# Designing a minibinder for an Acidobacteriota DUF2384 protein

The target is a DUF2384 domain-containing protein from an Acidobacteriota bacterium.

Target sequence: MATELKERVLSAEELMAEVAEVVQSPEVWLDTPNAQLGGIMPRAMLESAEGQEQLHNLVQMIKHGMFS

Starting binder sequence: SGVTIMAEVESEEEAKELAREAFEKVSKDEEARKGLEKLAARIVEEKKDEPKLKLIIDVHEEPVNVYVYRPDGGFLNVIPVKSLDELVEIAEEN

Computed backbone of the complex, before any changes:
Amino acid sequence: MATELKERVLSAEELMAEVAEVVQSPEVWLDTPNAQLGGIMPRAMLESAEGQEQLHNLVQMIKHGMFS
Amino acid sequence: SGVTIMAEVESEEEAKELAREAFEKVSKDEEARKGLEKLAARIVEEKKDEPKLKLIIDVHEEPVNVYVYRPDGGFLNVIPVKSLDELVEIAEEN
Repeated sequence: MATELKERVLSAEELMAEVAEVVQSPEVWLDTPNAQLGGIMPRAMLESAEGQEQLHNLVQMIKHGMFS
Repeated sequence: SGVTIMAEVESEEEAKELAREAFEKVSKDEEARKGLEKLAARIVEEKKDEPKLKLIIDVHEEPVNVYVYRPDGGFLNVIPVKSLDELVEIAEEN
């Protein structure tokens, strides 16, 4: 279950720490179009709150192996 | 969208077979396919202390991401490949 009060206000810094926890080469991964984002680079998702939420969800999906 | 394929693999040969299966669904580029096969085999070699790995090969047109897990779901790594040209470069490495 998601934490209700803080989940929607992740800073870009907090999100990048989350990415680095899962991805060993964050810079390469951020610039690689991702099928789960419909071909969008993860770095582009940092530009809006909606994108940041989608990136957070992608990182959680990867961490837990929840593809498809 | 793309193709996502997963399997548990115990050997470089099994990893290459998975890579070939995934790549053939999206492209006929033989050299790039060989690059993805080589990458998959390299992942198994790098993690040879693990008796099995779960690989998820996720392809969207040109870019590929390979996700590596222990069979119990423990996450190990994600290896991004930005383009078919990178796969060809891998195929051509010594």

All structures and binding effects described here come from computation rather than experiment.

## Y67→R

Problem: How does the starting binder respond to Y67→R?

Solution: The change is computed to be unfavorable. Y67, on binder strand 3, packs against target I62 and F67, whereas the mutant cannot be placed reliably on the target. A flexible, charged arginine probably suits this hydrophobic patch less well than a ring.

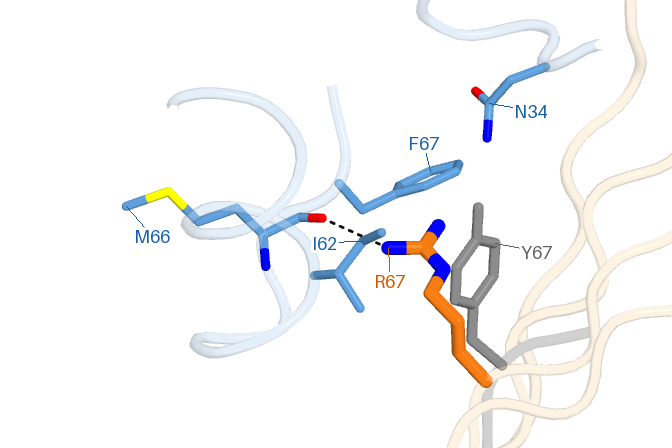
Y67→R near target N34, I62, M66 and F67, with the old side chain gray, the new one orange and target residues blue. The close-ups each come from a single predicted structure, whose polar contacts are dashed; the text goes by what most predictions agree on, which may be fewer bonds.

## V81→A

Problem: What does V81→A do on binder strand 4?

Solution: Predicted affinity is lower. V81 only grazes target T32, yet the mutant has no dependable binding mode. Valine favors strands more than alanine does, so its role may be structural.

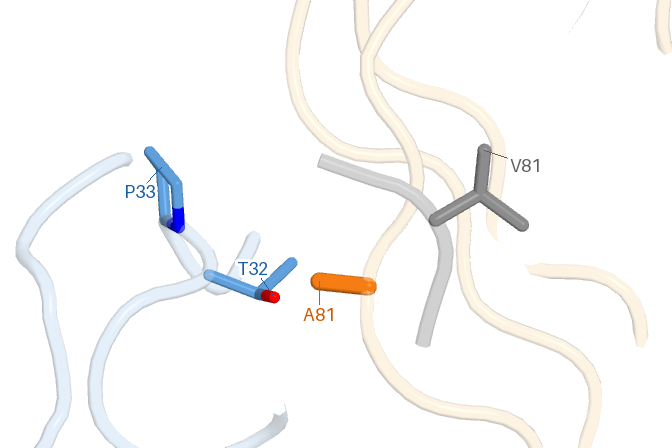
V81→A overlaid on the earlier pose, beside target T32 and P33.

## N77→L

Problem: How does N77→L fare on the same strand?

Solution: This mutant is expected to be a weaker binder. N77 packs against target Q24 and hydrogen-bonds to it. Leucine cannot make that bond, which may explain why the modelled complex becomes uncertain. The starting design remains the current lead.

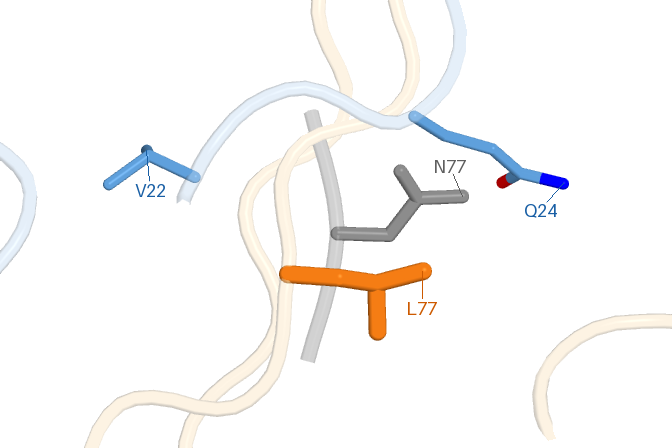
N77→L beside target V22 and Q24.

## F75→L

Problem: What follows from F75→L in a binder loop?

Solution: Predicted affinity is much higher, and this mutant becomes the current lead. F75 packs against target V22 and I62, while leucine keeps only the V22 packing. The smaller hydrophobic side chain may let the binder settle more comfortably, though the contacts alone do not explain the gain.

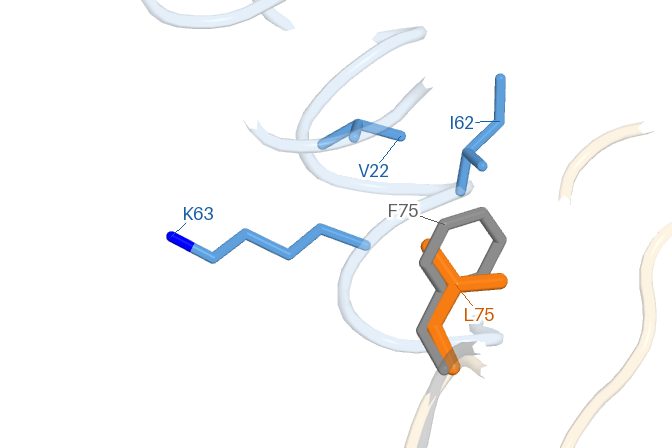
F75→L with target V22, I62 and K63.

## V59→T + P63→M + Y69→F

Problem: How does the current lead take V59→T + P63→M + Y69→F?

Solution: The combination is computed to be highly unfavorable. In the current lead, V59 brushes target A35, loop residue P63 rests on target P33, and Y69 hydrogen-bonds to the backbone of target I62 and packs against target G65. The mutant has no convincing placement. Losing the tyrosine hydroxyl or proline's rigidity could matter, but the effects cannot be separated.

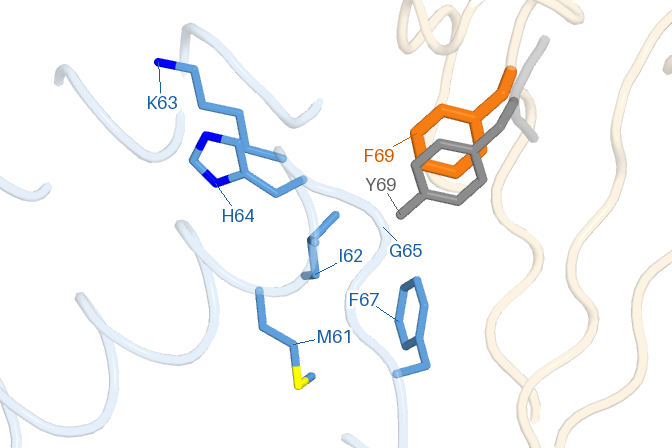
Y69→F beside target residues M61 through G65 and F67.

## I56→A + V64→A + N77→D

Problem: What is the effect of I56→A + V64→A + N77→D?

Solution: The mutant is expected to be a stronger binder and becomes the current lead. A56 still packs against target F67, A64 newly grazes target T32, and D77 meets target Q24 only lightly, as N77 does in the preceding design.

Elsewhere, binder Y67 gains hydrogen bonds to target W29 and N34, and binder D58 trades its bond to target Q36 for packing on A35. Smaller side chains may permit a closer fit, but no single change can take the credit.

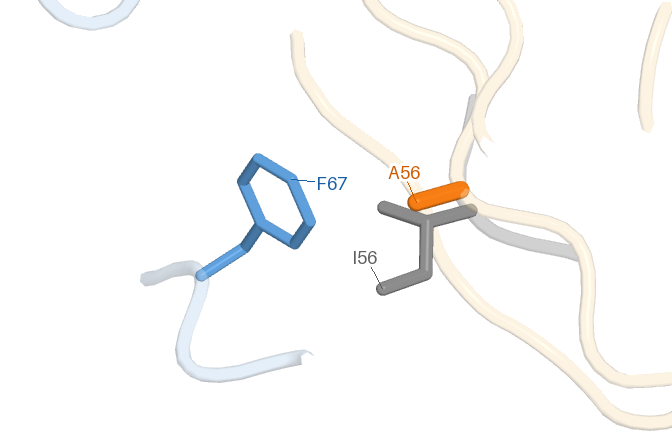
I56→A next to target F67.

## H60→F + D77→K + V81→F

Problem: Where does H60→F + D77→K + V81→F leave the binder?

Solution: Predicted affinity is far lower. H60, on strand 2, lies against target G39, while D77 and V81 skim target Q24 and T32. No reliable complex emerges for the mutant. Added bulk or the reversed charge could be responsible.

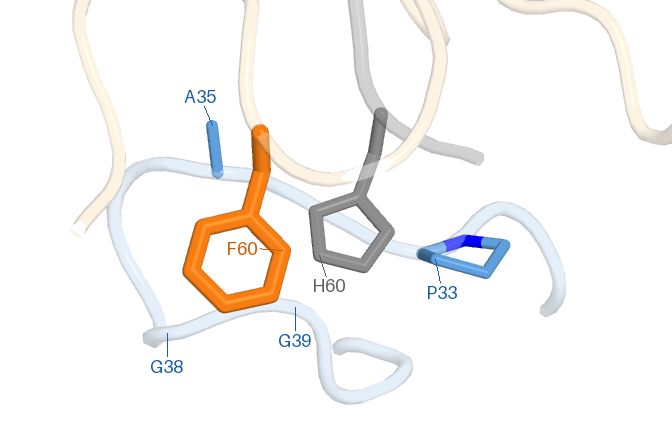
H60→F overlaid on the earlier pose, near target P33, A35, G38 and G39.

## Y69→L

Problem: What happens with Y69→L on binder strand 3?

Solution: A much weaker binder is expected. Y69 hydrogen-bonds to the backbone of target I62 and packs against target I62, G65 and F67. Leucine retains only F67, and binder T4 loses its own packing on that residue. The site appears to need tyrosine's reach and hydroxyl, beyond simple hydrophobicity.

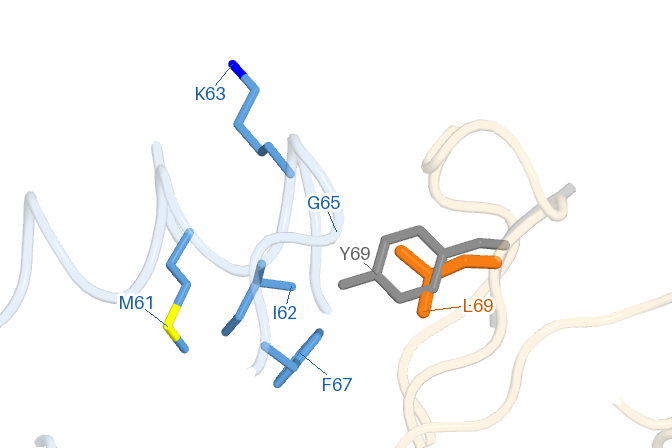
Y69→L with target M61, I62, K63, G65 and F67.

## G73→W + D77→V + V78→W

Problem: How does G73→W + D77→V + V78→W perform?

Solution: These changes are computed to be strongly unfavorable. Loop residue G73 sits at the fringe of target K63, D77 brushes target Q24, and V78 packs against target V23. The mutant's position on the target is unresolved. The tryptophans may crowd this edge, although neither is tested alone.

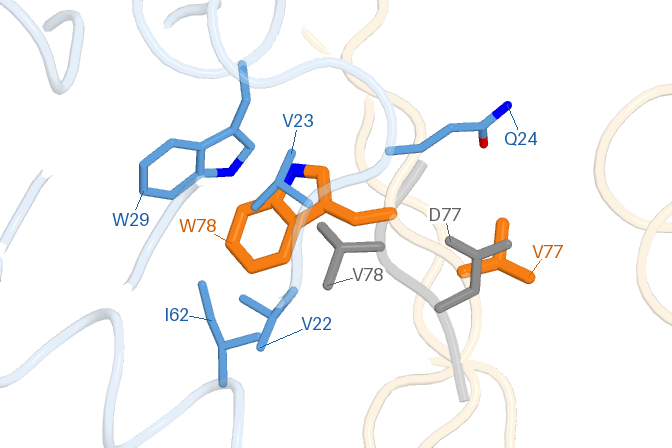
V78→W and D77→V overlaid on the earlier pose, with target V22, V23, Q24, W29 and I62.

## V59→Y

Problem: What does V59→Y do on binder strand 2?

Solution: Predicted affinity is sharply lower. Either side chain only grazes target A35, but the surroundings shift. Binder Y67 loses its hydrogen bonds to target W29 and N34, while binder D58 gives up packing on target A35 and regains its Q36 bond. The larger ring seems to disturb its neighbors' fit.

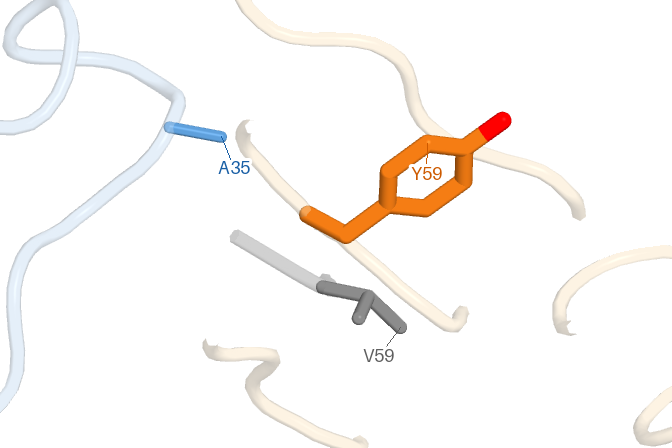
V59→Y beside target A35.

## K28→D + N65→S + G74→P

Problem: What comes of K28→D + N65→S + G74→P?

Solution: The set is computed to be favorable, giving a new current lead. Binder loop positions 28 and 74 make no lasting target contact before or after. On strand 3, serine keeps asparagine's light contact with target W29 and T32 but withdraws from P33 and N34.

Binder D58 gains packing on target N34, while binder M6 and L75 lose theirs on target F67 and V22, respectively. Proline may stiffen its loop, but the source of the benefit is unclear.

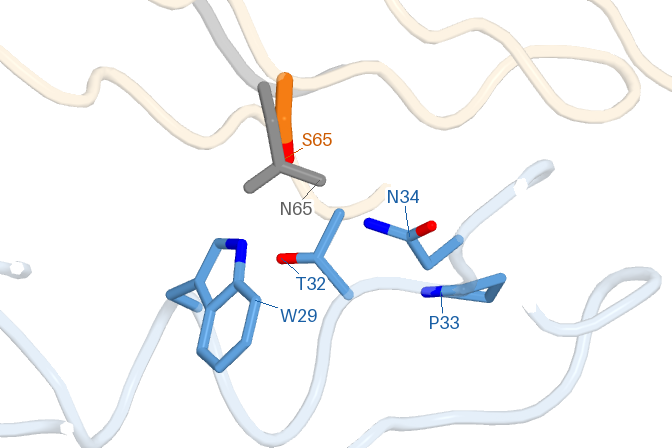
N65→S near target W29, T32, P33 and N34.

## F23→L

Problem: How does F23→L in binder helix 1 affect the design?

Solution: Predicted affinity is higher, so this becomes the current lead. Neither residue has a steady contact with the target, but binder D58 gains a hydrogen bond to the backbone of target Q36. Repacking within the binder may adjust how its sheet meets the target.

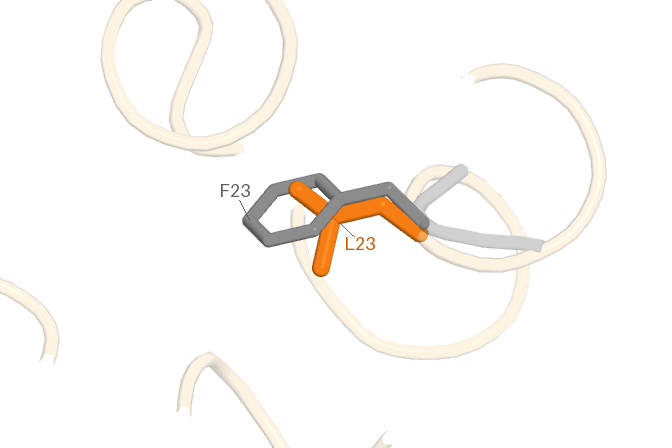
F23→L, with no target residue near enough to be drawn.

## V78→I

Problem: What is the result of V78→I on binder strand 4?

Solution: The mutant is expected to be a weaker binder. Valine packs against target V23; isoleucine adds target V22 and I62, and binder L75 regains packing on V22. The extra contacts do not account for the outcome, though a tight space may favor the smaller side chain.

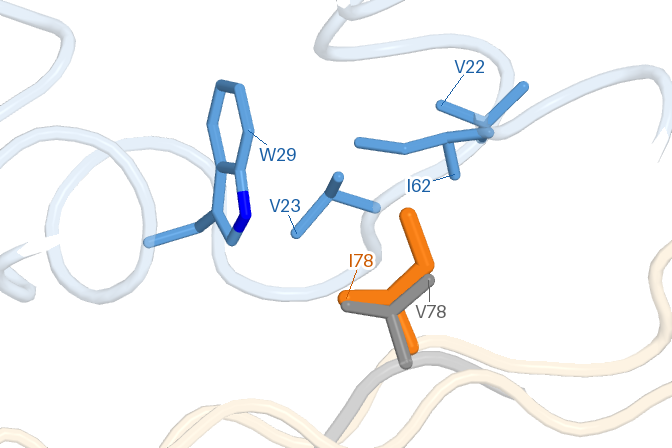
V78→I with target V22, V23, W29 and I62.

## P63→V + L75→N + P80→E

Problem: How does the binder handle P63→V + L75→N + P80→E?

Solution: Its predicted affinity is much lower. P63 packs against target P33, L75 lightly meets target V22, I62 and K63, and P80 nestles against target V28, W29 and T32. The mutant finds no trustworthy binding mode. Charged glutamate on a largely hydrophobic patch is a plausible cause, though the other changes may contribute.

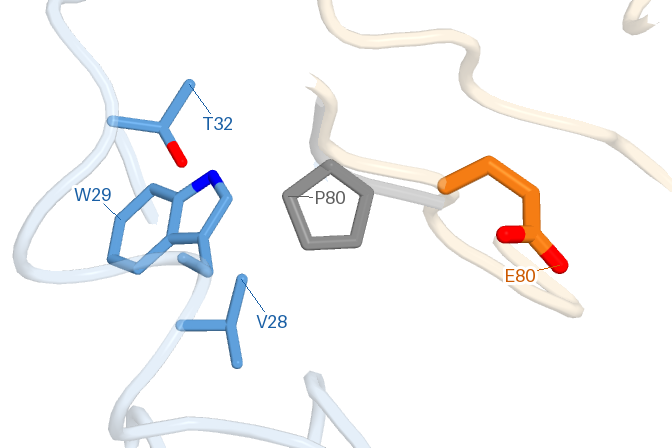
P80→E overlaid on the earlier pose, against target V28, W29 and T32.

## A64→Q

Problem: What does A64→Q bring to binder strand 3?

Solution: It is computed to be very unfavorable. Alanine just reaches target T32, whereas glutamine packs against target P33, N34 and A35. Binder D58 loses its bond to the backbone of target Q36, and binder K82 loses packing on target T32. The longer side chain may push this target loop out of alignment.

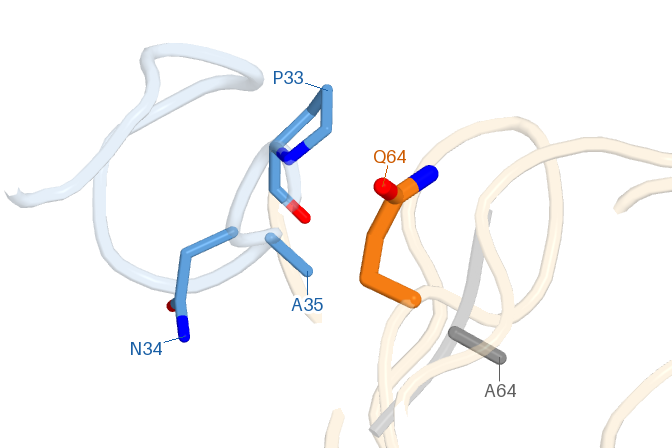
A64→Q beside target P33, N34 and A35.

## S65→L + Y67→H + V81→M

Problem: How does S65→L + Y67→H + V81→M turn out?

Solution: A far weaker binder is expected. S65 skims target W29 and T32, V81 skims T32, and Y67 hydrogen-bonds to target W29 and N34 while packing against I62 and F67. The mutant cannot be positioned with confidence. Histidine probably falls short of tyrosine's reach, but the other changes prevent a firm attribution.

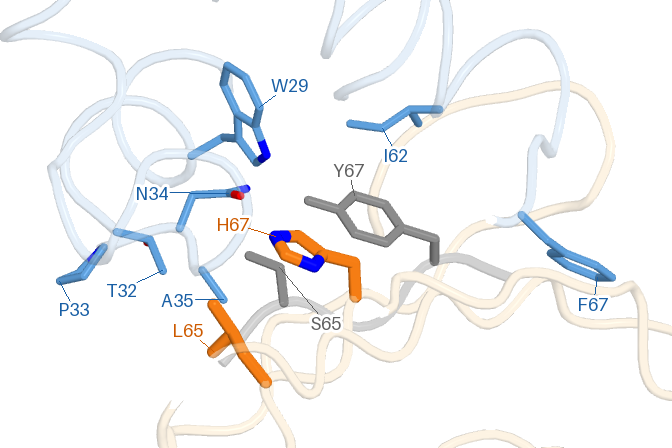
Y67→H and S65→L with target W29, T32 through A35, I62 and F67.

## The resulting design

The best design carries F23→L + K28→D + I56→A + V64→A + N65→S + G74→P + F75→L + N77→D. Its predicted affinity is far higher than the starting binder's, and its interface is modelled with confidence.

Final binder sequence: SGVTIMAEVESEEEAKELAREALEKVSDDEEARKGLEKLAARIVEEKKDEPKLKLAIDVHEEPASVYVYRPDGPLLDVIPVKSLDELVEIAEEN

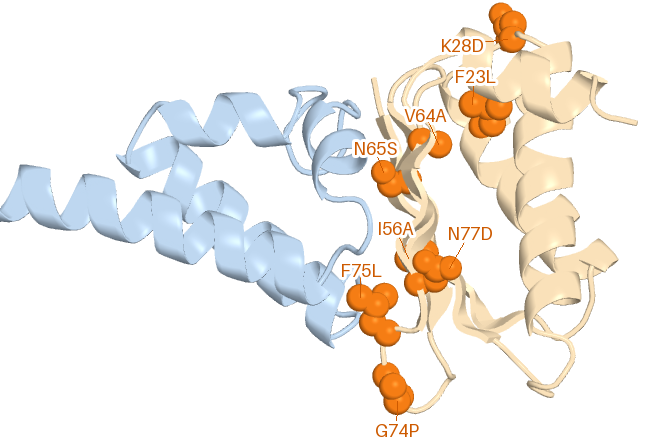
The final complex, with the target pale blue, the binder pale orange and side chains that differ from the start as orange spheres.

## What this target wants

The predictions favor tyrosines at binder positions 67 and 69. Both pack against target I62 and F67, with Y67 hydrogen-bonding to target W29 and N34, and Y69 to the I62 backbone. Binder T4, M6 and A56 also cover target F67.

Along the target's P33–G39 stretch, the favored design has binder D58 bonding to the backbone of A35 and Q36, T4 bonding to Q36, H60 against G39 and P63 against P33. Compact hydrophobic residues suit the neighboring surface, with binder V78 on target V23 and binder P80 on target V28, W29 and T32.

The predictions also favor leucine over phenylalanine at binder positions 23 and 75, and valine over alanine at 81. They argue against replacing either tyrosine, putting leucine at 77, or adding bulk at 59, 64 or 78, even where a larger side chain touches more of the target.